# Side-chain substitutions in a minibinder designed against 3-hydroxybutyrate dehydrogenase

Target, from bacterial 3-hydroxybutyrate dehydrogenase: MVSDKVVLITGAASGIGYEIGVDFLREGAKVAFIDINENRLNKALEVINDYDCIGLQCDVSKEDELKIAIDKTIEQYGKIDVLINNAGLQHVASVEDFPADKFEEMIQVMLVAPFVASKYVLPTMKKEGWGRIINISSIWESCL

Starting minibinder, 73 residues: MKKTTVLLVIKVPVRFPDDDPDDYTDMTHELIIYLVEDENGKQFLVFEPGEMKLSVYKGGKKVDVEVENIVIR

The site comprised a largely hydrophobic helical face (target Phe103 to Lys126), a strand (target Gly131 to Ile139) and the segment around target Ala93. The binder laid side chains against the helical face and paired its fifth strand with the target strand. All structures and outcomes described here were computed, and none was measured.

Each mutant was made from the best design so far, termed the reference. Residues belong to the binder unless marked as the target's.

## Mutant 1

There was reason to expect that Tyr34→Asn, Glu66→Lys and Glu68→Phe together strengthened binding, and this mutant became the reference. Phe68, in the fifth strand, kept the backbone pairing and added packing against target Arg132 and Ile134. This nonpolar contact plausibly outweighed placing Lys66 near the like-charged target Arg132. Position 34 made no steady contact in either form.

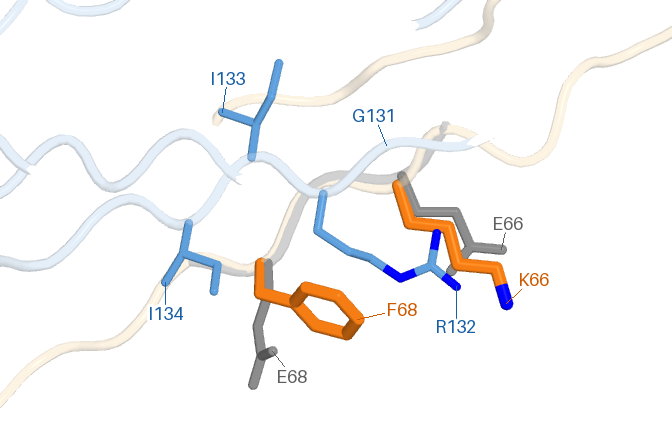
Glu66→Lys and Glu68→Phe beside target Arg132 and Ile134, with old side chains gray, new ones orange and target residues blue. Dashes in these pictures mark polar contacts in a single prediction; the description keeps to bonds found in a majority of the models.

## Mutant 2

Against the reference, the combination of Leu31→Gln, Leu45→Arg and Asp64→Thr was predicted to be far worse. No reliable complex was obtained. Leu31 had covered target Ile107, Met110 and Leu111, and Leu45 target Val95, Phe98 and Phe103, so polar replacements probably suited these greasy surfaces poorly. Threonine also could not retain the Asp64 salt bridge to target Arg132.

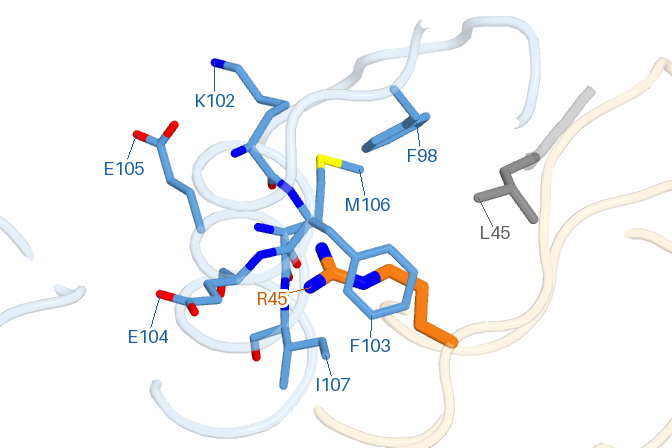
Leu45→Arg, superimposed on the reference pose, near target Phe98 and Phe103.

## Mutant 3

Under Glu30→Met, Met52→Val and Asp64→Glu, predicted affinity fell sharply. The shorter Val52, in the fourth strand, no longer reached target Pro114, and His29 and Leu45 lost hydrogen bonds to the target backbone. Glu64 kept the salt bridge and position 30 remained marginal, making position 52 a plausible but unproven cause.

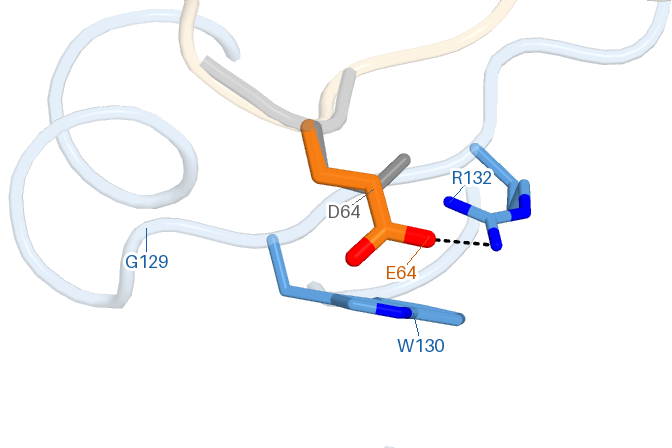
Asp64→Glu beside target Trp130 and Arg132.

## Mutant 4

For Asp64→Pro, Phe68→Glu and Ile72→Val, the computed consequence for complex formation was a large loss. Pro64 gave up the loop's salt bridge, and Glu68 the packing on target Arg132 and Ile134. Val72, one carbon smaller, still met target Ile16 but lost target Ile136 and a backbone hydrogen bond to target Ile139. Most strand pairing survived, suggesting that it needed side-chain support.

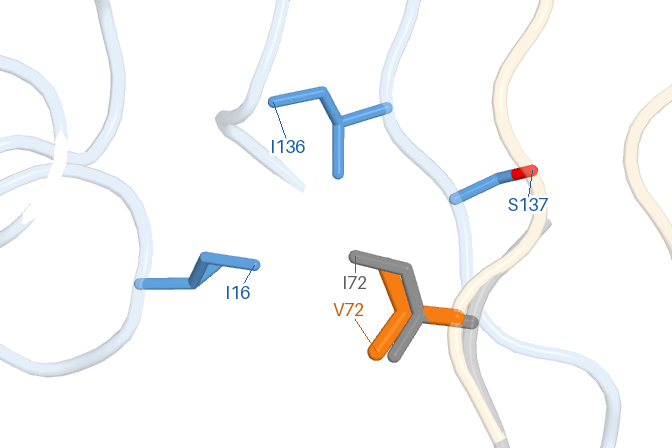
Ile72→Val beside target Ile16 and Ile136.

## Mutant 5

The set Phe47→Leu, Lys58→Arg and Asn69→Phe lost by a wide margin in predicted binding. In the third strand, Leu47 retained target Phe103 and Met106 but not target Phe98 and Met110, probably underfilling the ring's space. Phe69 traded a hydrogen bond to target Asn135 for packing, while Arg58 gained one to the backbone of target Lys126.

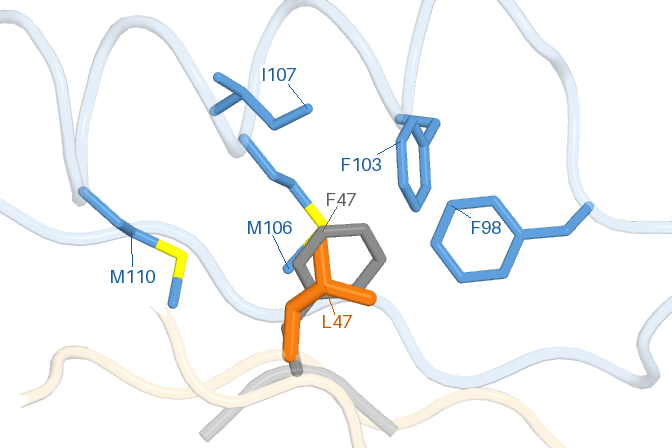
Phe47→Leu among target Phe98, Phe103, Met106 and Met110.

## Mutant 6

The Leu45→Ala, Val71→Ser and Ile72→Thr mutant was expected to bind far less avidly than the reference. Ala45 lost target Val95 and Phe103, Ser71 lost target Ile139, and Thr72 lost target Ile16 and Ile136. Backbone hydrogen bonds at these positions persisted, pointing to reduced hydrophobic burial as the likely cost.

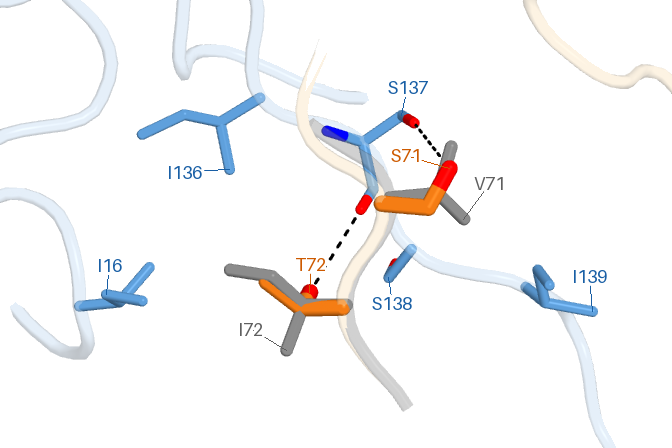
Ile72→Thr and Val71→Ser beside target Ile16, Ile136 and Ile139.

## Mutant 7

There were grounds to expect that Val9→Thr, Val12→Ala and Val14→Met made binding stronger, and these first-strand substitutions were carried forward. Ala12 settled against target Phe115, while the longer Met14 met target Lys119 instead of Phe115. Leu8, Ile10 and Phe16 also gained contacts, suggesting a better seating of the strand on the helical face. Position 9 stayed outside the interface.

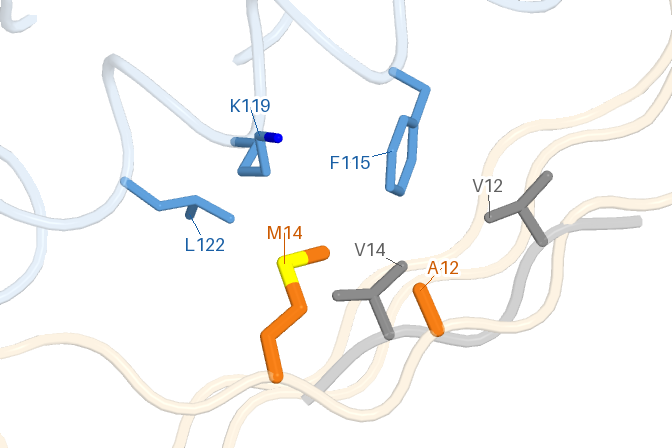
Val14→Met and Val12→Ala near target Phe115 and Lys119, with the previous binder superimposed on the new pose.

## Mutant 8

Compared with the new reference, Phe16→Ile, Lys66→Glu and Phe68→Glu were computed to be much worse. Loop residue 16 left target Leu122, Pro123 and Lys126 for target Phe115, which Ile10 and Ala12 ceased to contact. Glu68 again lacked the ring's packing. Any relief of charge repulsion at position 66 was apparently insufficient to compensate.

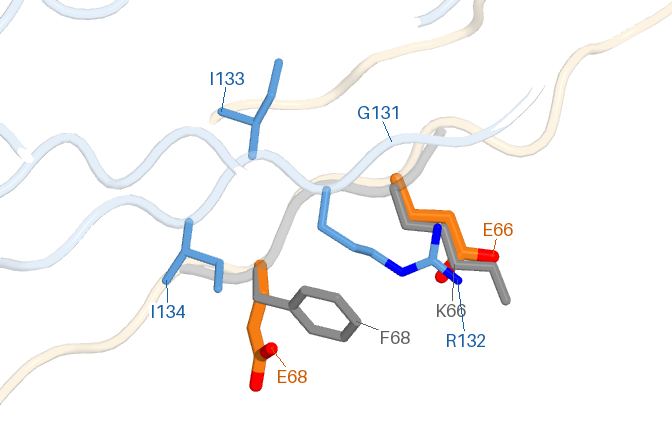
Lys66→Glu and Phe68→Glu beside target Arg132 and Ile134.

## Mutant 9

With Met52→Gln, Asp64→Pro and Phe68→Glu, modelled affinity declined. Gln52 exchanged packing on target Pro114 for hydrogen bonds to target Ser118 and Asn135, which may not have repaid the cost of desolvating an amide. Target Arg132 lost both its salt bridge and its aromatic neighbor, although Glu68 still touched target Ile134.

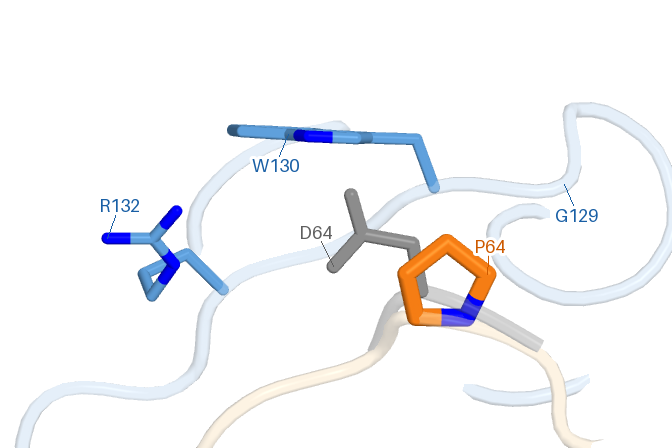
Asp64→Pro beside target Gly129, Trp130 and Arg132.

## Mutant 10

The predicted effect of Leu31→Tyr, Phe44→Leu and Leu54→Ile on complex formation was a substantial loss. Tyr31, in the second strand, lost target Ile107, and Phe47 shifted from target Met110 to Ile107, as though the bulkier tyrosine had disturbed their shared patch. Leu44 exchanged target Ala93 for Val92, and Ile54 stayed on target Leu122.

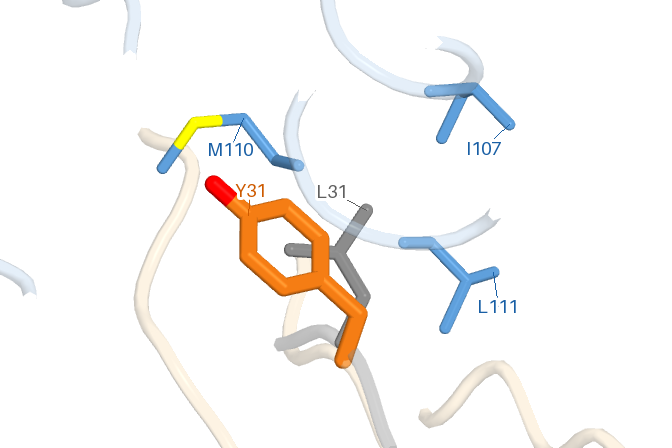
Leu31→Tyr among target Ile107, Met110 and Leu111.

## Mutant 11

Together, Lys42→Glu, Phe44→Tyr and Phe47→His came out far behind in predicted binding. The binder could not be placed with confidence, so its new contacts were unknown. Phe47 had lain among target Phe98, Phe103, Met106 and Met110, a nonpolar setting probably ill suited to the smaller, polar histidine.

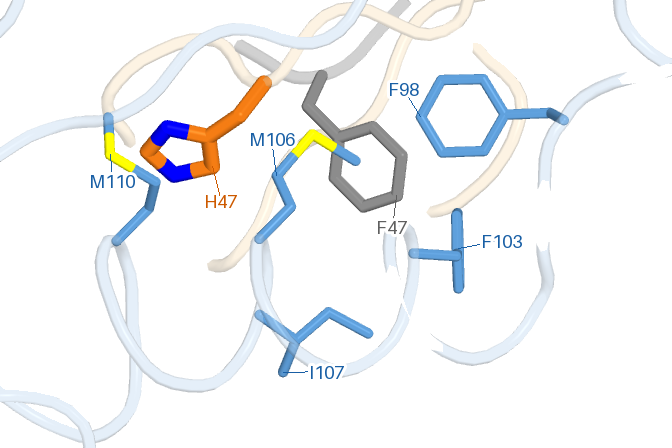
Phe47→His with target Phe98, Phe103, Met106 and Met110.

## Mutant 12

The mutant bearing Phe44→His, Leu45→Ser and Glu48→Asp was expected to bind much less tightly than the reference. It too lacked a trustworthy pose. Glu48 had only grazed the target and Phe44 had rested on target Ala93 and Ser94. Removing Leu45 from target Phe98 and Phe103 seemed the likeliest cause, consistent with mutants 2 and 6.

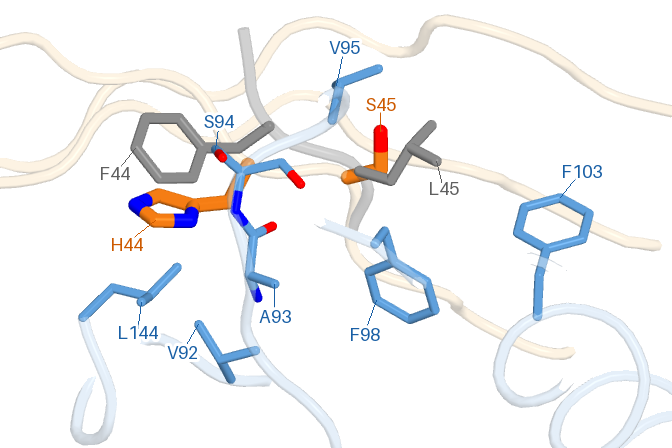
Leu45→Ser and Phe44→His with target Ala93, Ser94, Phe98 and Phe103.

## Mutant 13

Pro13→Arg, His29→Gln and Val56→Ser gave reason to expect stronger binding, and this mutant became the reference. The contacts did not readily explain the gain. Arg13 had no steady partner, Gln29 kept only its packing on target Leu111, and Ser56 merely brushed target Lys126. Elsewhere Thr25 gained target Leu122, while Leu8 and Asp64 lost some packing.

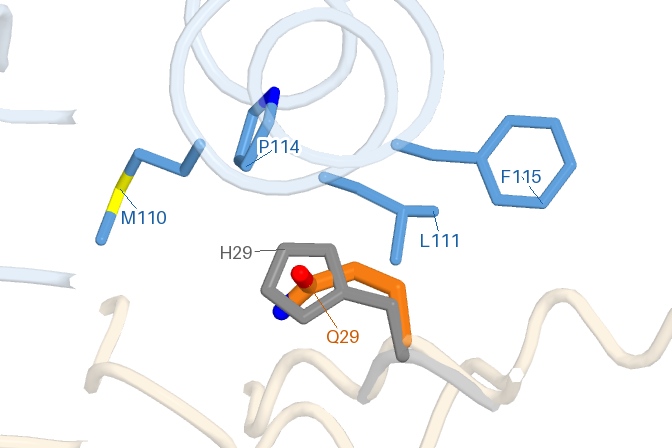
His29→Gln near target Leu111, Pro114 and Phe115.

## Mutant 14

Relative to that reference, Phe44→Thr, Asp64→Asn and Ile72→Leu were predicted to be about equivalent, and were not retained. Leu72 preserved the contacts with target Ile16 and Ile136, and Asn64 replaced the salt bridge to target Arg132 with a hydrogen bond. Thr44 made only glancing contacts. Neither the ring at position 44 nor the charge at position 64 therefore appeared essential.

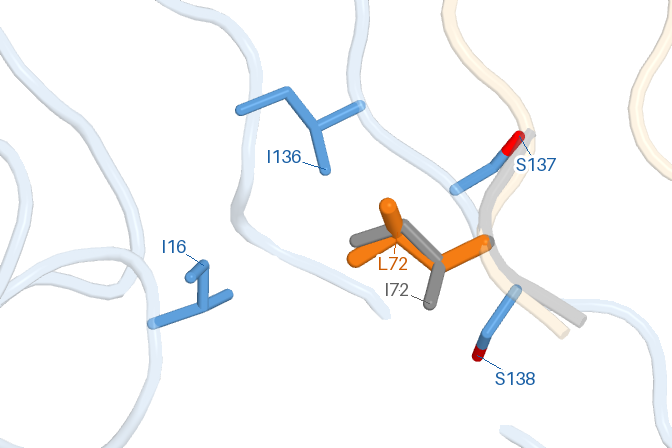
Ile72→Leu beside target Ile16 and Ile136.

## Mutant 15

Under Leu31→Arg, Glu48→Ala and Tyr57→Arg, computed affinity dropped. Arg31 hydrogen-bonded to the backbone of target Met110 but lost target Ile107, and Leu45 and Phe47 also shed contacts. A charge on this hydrophobic patch probably cost more than the new contacts with target Lys126, including a backbone hydrogen bond from Arg57, returned. Position 48 had contributed little contact.

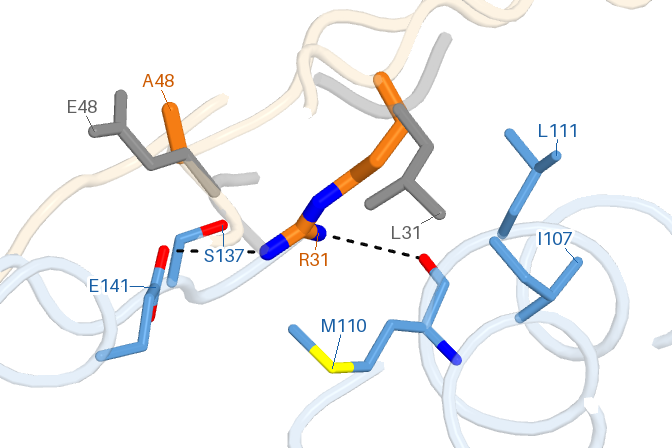
Leu31→Arg and Glu48→Ala with target Ile107, Met110, Leu111 and Ser137.

## Mutant 16

For Ile33→Val, Phe44→Ala and Lys66→Glu, the modelled result was a loss in binding. Val33 no longer reached target Phe103, and Ala44 only skimmed the target loop. Glu66 formed a salt bridge with target Arg132, but Phe16 and Asp19 lost target Lys126. Since mutant 14 had tolerated a small residue at position 44, the other lost contacts may have mattered more.

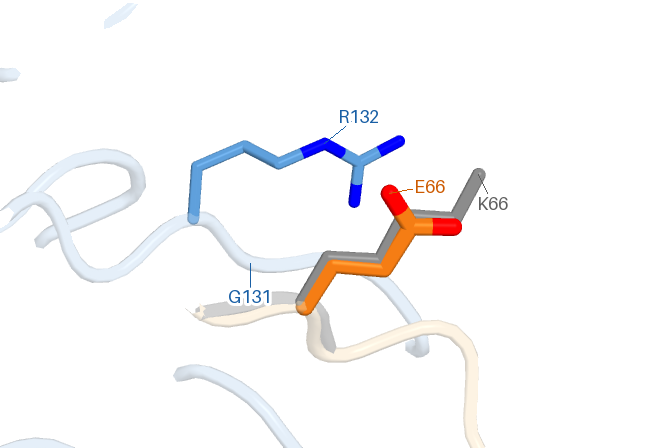
Lys66→Glu beside target Gly131 and Arg132.

## Final design and preferences of the site

Mutant 13 was the best design and was predicted to bind far better than the start. It combined the substitutions of mutants 1, 7 and 13.

Final sequence: MKKTTVLLTIKARMRFPDDDPDDYTDMTQELIINLVEDENGKQFLVFEPGEMKLSSYKGGKKVDVKVFNIVIR

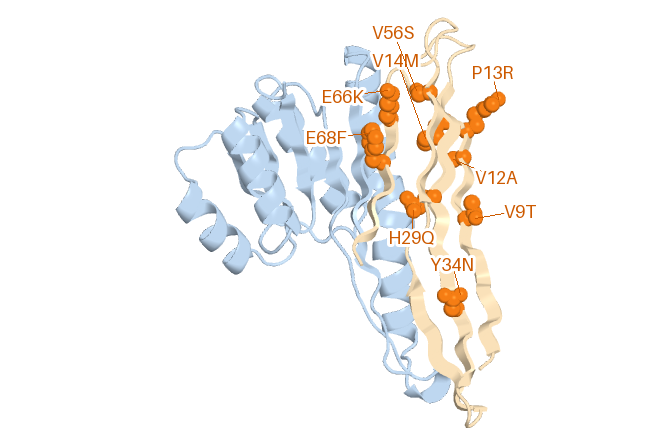
The final complex, with the target pale blue, the binder pale orange and side chains differing from the start shown as orange spheres.

Because substitutions always came in groups, preferences at single positions remained inferences. On the helical face, the predictions favored closely fitted hydrophobic side chains: leucine at positions 31 and 45, phenylalanine at 47 and, less certainly, Phe16, Ile33 and Met52. Small Ala12 together with long Met14 appeared to suit the region around target Phe115 and Lys119.

Along the target strand, the predictions favored backbone pairing reinforced by Phe68 and by isoleucine or leucine at position 72. Positions 44 and 64 accepted threonine and asparagine, and charge complementarity at position 66 seemed secondary to packing. The changes to avoid were charged or polar residues at the hydrophobic positions, tyrosine at 31, and smaller side chains at 45, 47, 52 or 72, even where backbone hydrogen bonds could still form.